# Two Helices on a Viral Connector Protein: A Study in Side-Chain Replacement

The target is a Gp6-like head-tail connector protein from Halobacteroidaceae; proteins of this family help join the head and tail of a virus particle. The binder is a minibinder of 72 residues. The structures and effects described here are plausible predictions from a structural model, and none has been verified by experiment.

Target sequence: MEYITLAEAKSYITFLDETDTSFDGKLNPIVAGVNSKIAKGTNESIRDDELHLLACEWVEWKFSSIPGVDKLKEDDVTKEYNLNGKGIPVEFANIMASYIEPEPEPDDNEMTVTLI

Starting binder sequence: SIRLIKRTIPALIFDEKYLEKLYKKEEEVIKKAEETGDYSEETQKLLKKIKNYIRKTKKRIKLSERILKKNQ

Predicted starting complex, target first:
């Protein structure tokens, strides 16, 4: 399952020229890794707009972490993420977990969003 | 879906702030070039790079706006 292609990743990353192929060798493993992690984390869920956007953000985050990429950026383009114990942004892990459909909390009859 | 909207709004705000910074950087580079007379190939390449980043950031803002309109 491809949640993102190399071409889609290059189109998404604002500080990278789509026609520049010099980073393809570094981007390809990142794209493949992100696709594999989303597939595993969602139990092979079918790609939708949310999983595509997740893949875009994840590839950009990993690409931004490569030494030397700082020369491509102008000012503060790095988004900050809180990482879980596996080194994955908590936001990304939470999105993927929602595709596995965890069991409801015991208070199923209450319409409270934050107390579950 | 509402989760997609909730994620898209902060992404849009981030990109709008980045676009503002890019315009300020472009203006700064032009102003410095005028003050020093430095219209070298290096300066022109930097301006072209900033303009390309502006173009891509605008494109991503439009994508976010389409997502928000589609999911209202």

## The site

The target offered a mixed surface. Its helices supplied acidic residues (D49, E50, E57, E60) alongside nonpolar ones (L53, L54, I95), with Y12, S98 and Y99 close by. Its loops added F15, E18, D70, L72, V77 and K79.

The starting binder met this surface with two helices. On helix 1, R3 and R7 formed salt bridges with E50, R7 also paired with E57 and E91, and F14 packed on V77 and K79. On helix 2, Y53 lay against F15 and L72, R55 and K59 paired with E18, R60 with E60, and K70 with D49.

## R3→L

R3 sat near the start of binder helix 1. If R3→L were tested, it should come out far behind the best design so far, which here was the starting binder. R3 had formed a salt bridge with target E50 and a hydrogen bond to S98. Leucine can do neither, which probably explains the loss, and the model could not place the variant with confidence. The arginine was kept.

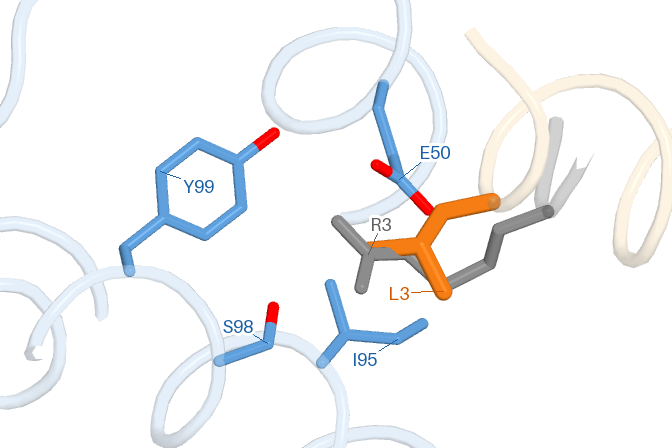
Close-up of R3→L near target residues E50, I95, S98 and Y99, with the old side chain in gray, the new one in orange and the target's residues in blue, the variant laid onto the earlier design's pose. In every panel, a dashed line is a polar contact in that particular model; the description keeps to bonds found in a majority of the models.

## R60→K

Variant R60→K, on helix 2, was annotated as strongly affinity-enhancing, by prediction, and it became the best design so far. Both side chains are positively charged, and both paired with target E60 and packed on Y12. Arginine's hydrogen bond to the Y12 backbone gave way to one from lysine to T14. Elsewhere, binder L63 now packed on Y12, while R3 no longer packed on E50. These modest exchanges do not clearly account for so large a predicted gain.

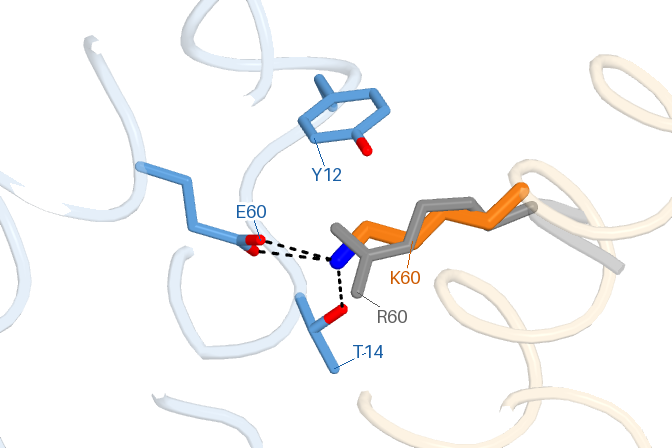
Close-up of R60→K with target residues Y12, T14 and E60.

## L63→Y

The L63→Y variant's affinity for the target was estimated to be far lower than that of the best design so far, which was retained. L63, one helical turn beyond K60, had packed on target Y12. Tyrosine turned up against I66 and V69 instead, the whole pose shifted, and binder Y53 lost its hydrogen bond to the L72 backbone. Tyrosine's polar hydroxyl may have suited these nonpolar surroundings poorly, though the shift makes any single cause uncertain.

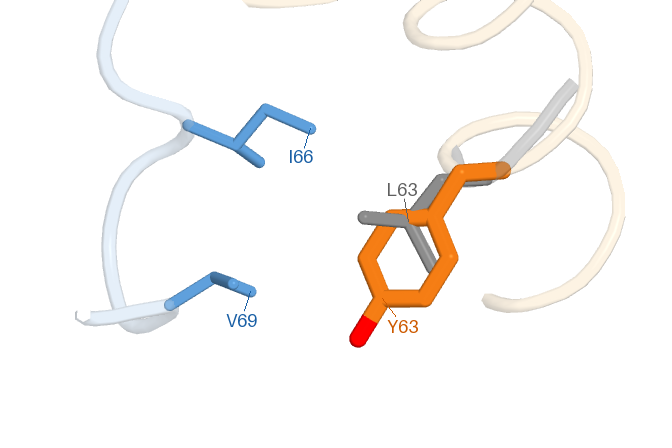
Close-up of L63→Y with target residues I66 and V69, the old binder laid onto the new pose.

## K70→I

If K70→I were tested, it should come out far behind the best design so far, so K70 stayed. Near the end of helix 2, this lysine had packed on target D49 and formed a salt bridge with it. Isoleucine has no charge to offer an aspartate, a likely reason for the predicted loss. No reliable placement of the variant emerged, so its new contacts remain unknown.

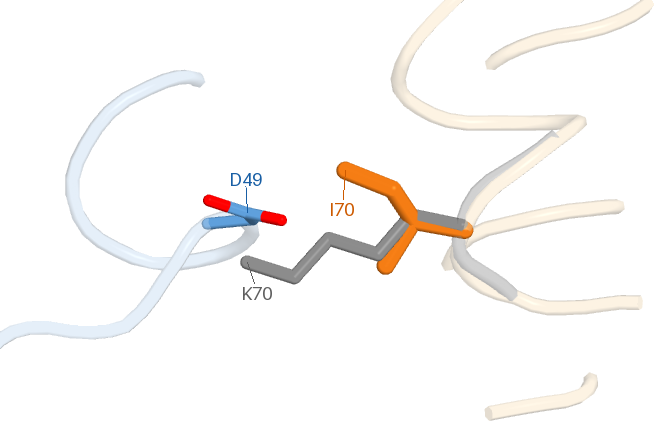
Close-up of K70→I beside target residue D49, the variant laid onto the earlier design's pose.

## R7→V

Variant R7→V was annotated as strongly affinity-lowering, again by prediction, and was not carried forward. R7, one turn along helix 1 from R3, had paired with target E57 and packed on I95. Valine is much shorter than arginine, and was probably too small to fill its place. The model gave no dependable pose from which to check this.

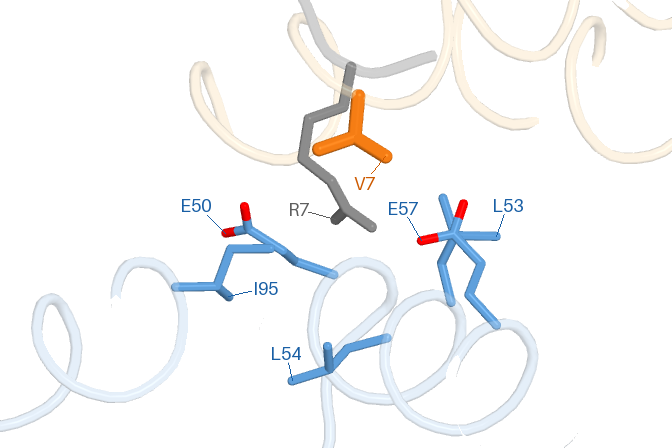
Close-up of R7→V with target residues E50, L53, L54, E57 and I95, the variant laid onto the earlier design's pose.

## A11→L

The A11→L variant's affinity for the target was estimated to be higher than that of the best design so far, and it took that place. A11, in the middle of helix 1, had made only marginal contact with target K79. Leucine packed on L53 and E57, and R3 gained packing on S98, although R7 gave up its salt bridge with E57. The likely benefit came from a larger nonpolar side chain meeting a nonpolar one, L53.

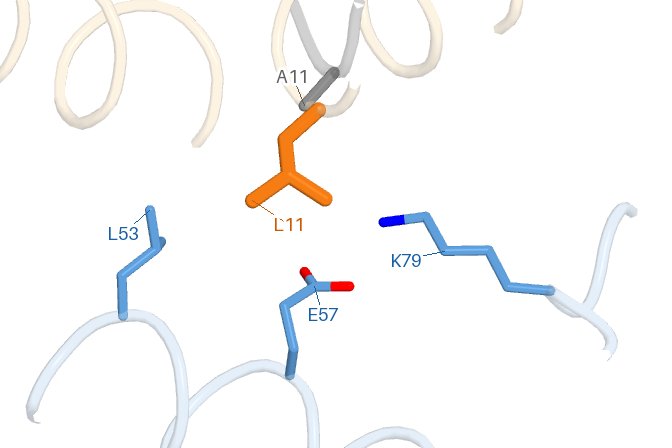
Close-up of A11→L with target residues L53, E57 and K79.

## F14→Y

If F14→Y were tested, it should come out level with the best design so far, which therefore stood unchanged. F14, toward the end of helix 1, packed on target V77 and K79, and tyrosine did the same. The two side chains share an aromatic ring and differ by one hydroxyl, which formed no new contact here.

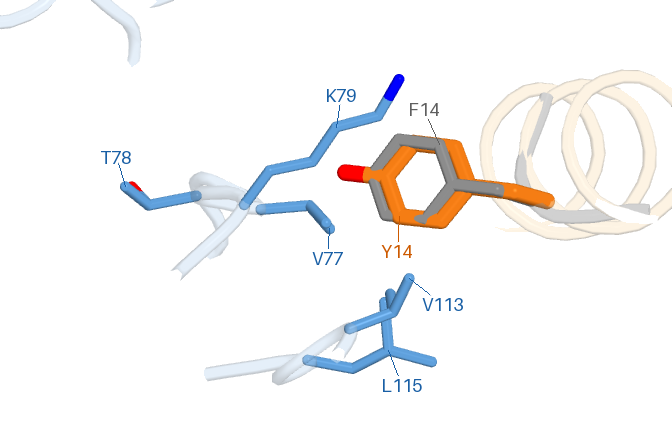
Close-up of F14→Y with target residues V77, T78, K79, V113 and L115.

## K60→Y

Variant K60→Y was annotated as strongly affinity-lowering in the predictions, and K60 was kept. The lysine had packed on target Y12, hydrogen-bonded to T14 and paired with E60. Tyrosine could in principle still stack or hydrogen-bond, but it carries no positive charge to set against E60, which may be what it lacked. The variant's own pose was too uncertain to interpret.

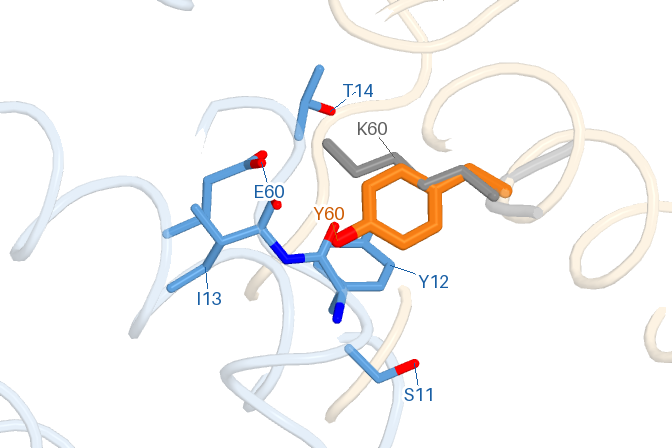
Close-up of K60→Y with target residues S11, Y12, I13, T14 and E60, the variant laid onto the earlier design's pose.

## Y53→L

The Y53→L variant's affinity for the target was estimated to be lower than that of the best design so far, which was left as it was. Y53, midway along helix 2, had packed on target T14, F15 and L72 and hydrogen-bonded to the L72 backbone. Leucine kept T14 and F15 and added E74, but lost both contacts with L72, as did neighboring binder residue I50. The weaker hold on L72 may have contributed.

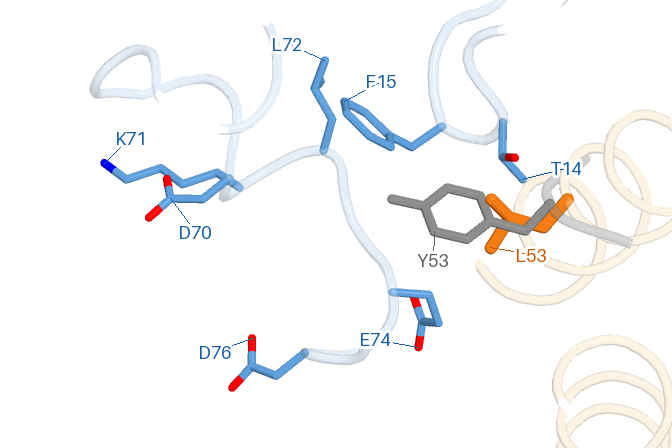
Close-up of Y53→L with target residues T14, F15, D70, K71, L72, E74 and D76.

## L46→W

If L46→W were tested, it should come out level with the best design so far, and so it was not adopted. L46, on helix 2, had hardly made contact with target L72. The larger tryptophan packed on both L72 and K73. Against that, I50 lost its packing on L72, Y53 its hydrogen bond to the L72 backbone, and R3 its packing on S98. The local gain was probably offset by these losses.

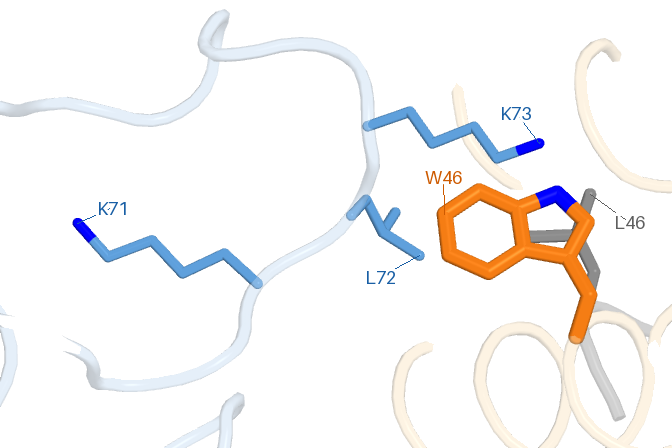
Close-up of L46→W with target residues K71, L72 and K73.

## R7→F

Variant R7→F was annotated as affinity-enhancing, a computed verdict, and became the best design so far. At this stage R7 paired with target E50 and packed on I95. Phenylalanine gave up the charge but packed on L53, L54, E57 and I95. Binder T8 gained a hydrogen bond to E50, and R3 one to the S98 backbone. A large nonpolar ring among the target's leucines and isoleucine is the likely source of the gain.

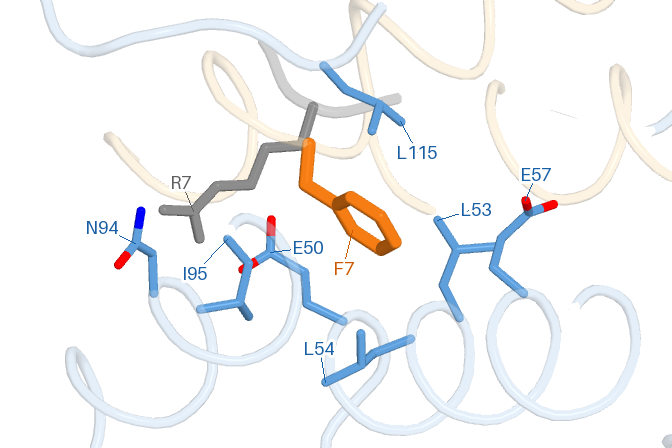
Close-up of R7→F with target residues E50, L53, L54, E57, N94, I95 and L115.

## L63→F

The L63→F variant's affinity for the target was estimated to be close to that of the best design so far, which kept its leucine. Phenylalanine left Y12 and packed on target D49, H52 and L53. Several contacts changed hands elsewhere: F7 reached F92, while T8 lost its hydrogen bond to E50 and K59 its salt bridge with E18. Unlike tyrosine, phenylalanine is wholly nonpolar, which may be why this position tolerated it.

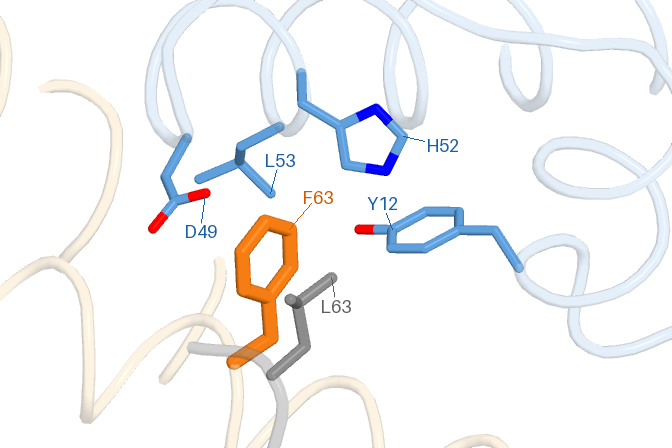
Close-up of L63→F with target residues Y12, D49, H52 and L53.

## Y53→M

If Y53→M were tested, it should come out level with the best design so far, and the tyrosine remained. Methionine packed only on target F15, losing T14 and L72 along with the hydrogen bond to the L72 backbone. The pose shifted, R3 lost its contacts with S98 and Y99, and Y18 gained a hydrogen bond to D75. Leucine had kept more local contacts here yet fared worse, so contacts alone do not explain the difference.

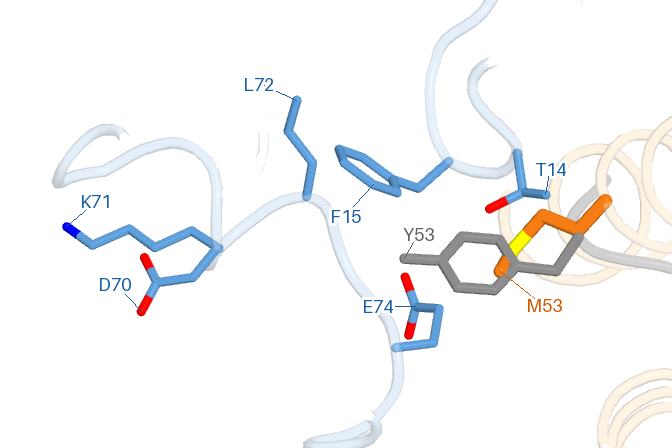
Close-up of Y53→M with target residues T14, F15, D70, K71, L72 and E74.

## R3→P

Variant R3→P was annotated as affinity-lowering, on the model's estimate, and R3 was retained. The arginine had hydrogen-bonded to S98, both side chain and backbone, and packed on S98 and Y99. Proline packed on N94 and I95 instead. T8 also lost its hydrogen bond to E50, and K59 its salt bridge with E18. Like leucine, proline has no polar or charged side chain to replace arginine's, a probable part of the cost.

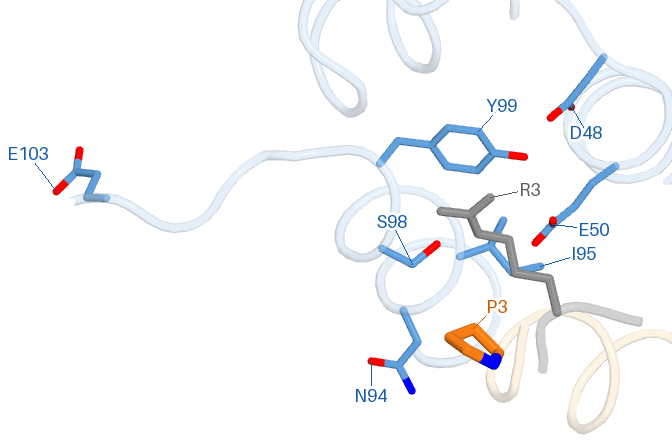
Close-up of R3→P with target residues D48, E50, N94, I95, S98, Y99 and E103.

## F14→Y, now alongside F7

The F14→Y variant's affinity for the target was estimated to be close to that of the best design so far, which again stood. With F7 in place, F14 packed on target K79 alone, and so did tyrosine. T8 lost its hydrogen bond to E50, with no clear predicted penalty. The shared aromatic ring probably matters more here than the added hydroxyl.

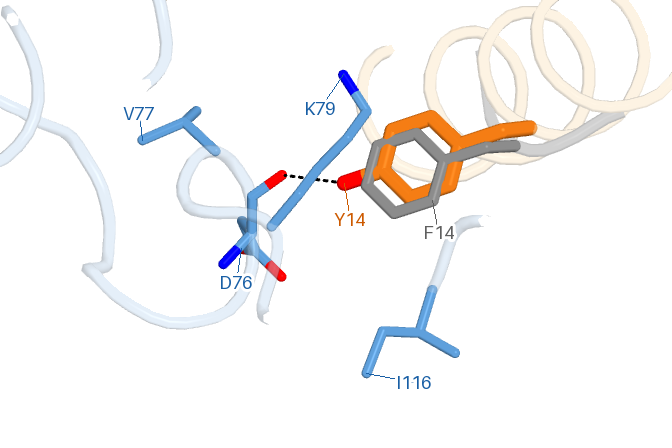
Close-up of F14→Y in the design carrying F7, with target residues D76, V77, K79 and I116.

## I5→L

If I5→L were tested, it should come out level with the best design so far, which was not changed. Neither side chain made a steady contact with the target from this helix 1 position, and the two are similar in size and polarity. R3 gained a salt bridge with D48, while K60 came close to K79, a pairing of like charges.

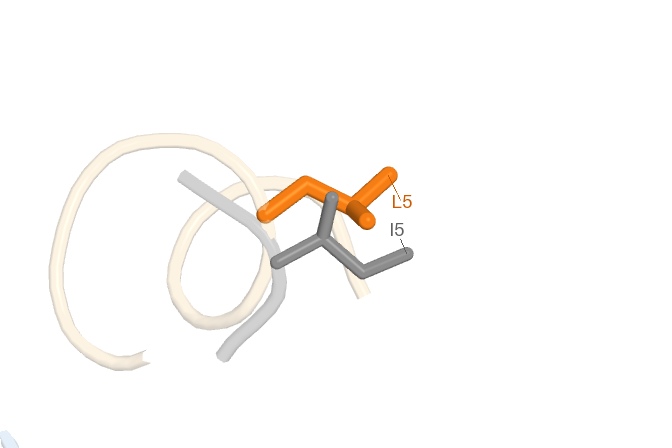
Close-up of I5→L, where no target residue lies close enough to be drawn.

## The final design

The overall best was the design carrying R60→K, A11→L and R7→F, predicted to bind far more strongly than the starting binder.

Final binder sequence: SIRLIKFTIPLLIFDEKYLEKLYKKEEEVIKKAEETGDYSEETQKLLKKIKNYIRKTKKKIKLSERILKKNQ

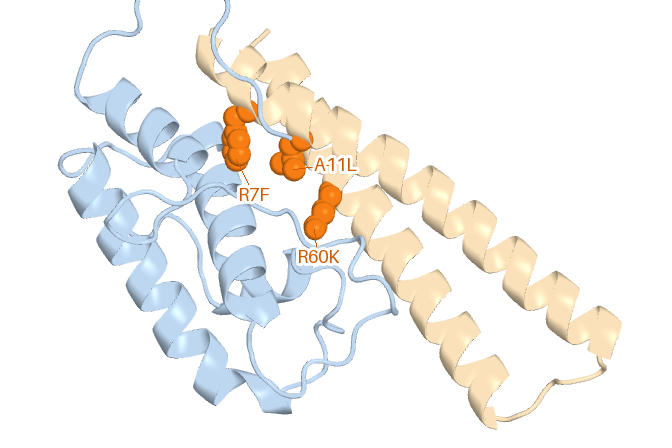
The whole final complex, with the target in pale blue, the binder in pale orange and the side chains that differ from the start shown as orange spheres.

## What this target wants from a binder

The predictions favor a division of labor. In the middle of helix 1, positions 7 and 11 should present large nonpolar side chains to the target's L53, with position 7 also reaching L54 and I95. Phenylalanine served at 7 and leucine at 11. Valine at 7 fared badly, but it was tried before L11 was present, so the two results are not strictly comparable.

Around this nonpolar center, positive charge appears to matter. Position 3 favored arginine, near E50 and S98, over leucine or proline. Position 60 favored lysine over arginine, and either over tyrosine, opposite E60. Position 70 favored lysine beside D49, though only isoleucine was tried against it.

Position 63 accepted leucine or phenylalanine but not tyrosine, so a nonpolar side chain looks safest. Position 14 took either phenylalanine or tyrosine. Position 53 is less clear: tyrosine and methionine came out level, in a design where leucine had not been retried. Positions 5 and 46 offered little leverage in the single replacement tried at each.

The changes to avoid are those that strip the positive charge from positions 3, 60 or 70, shrink position 7 to valine, or put tyrosine at position 63.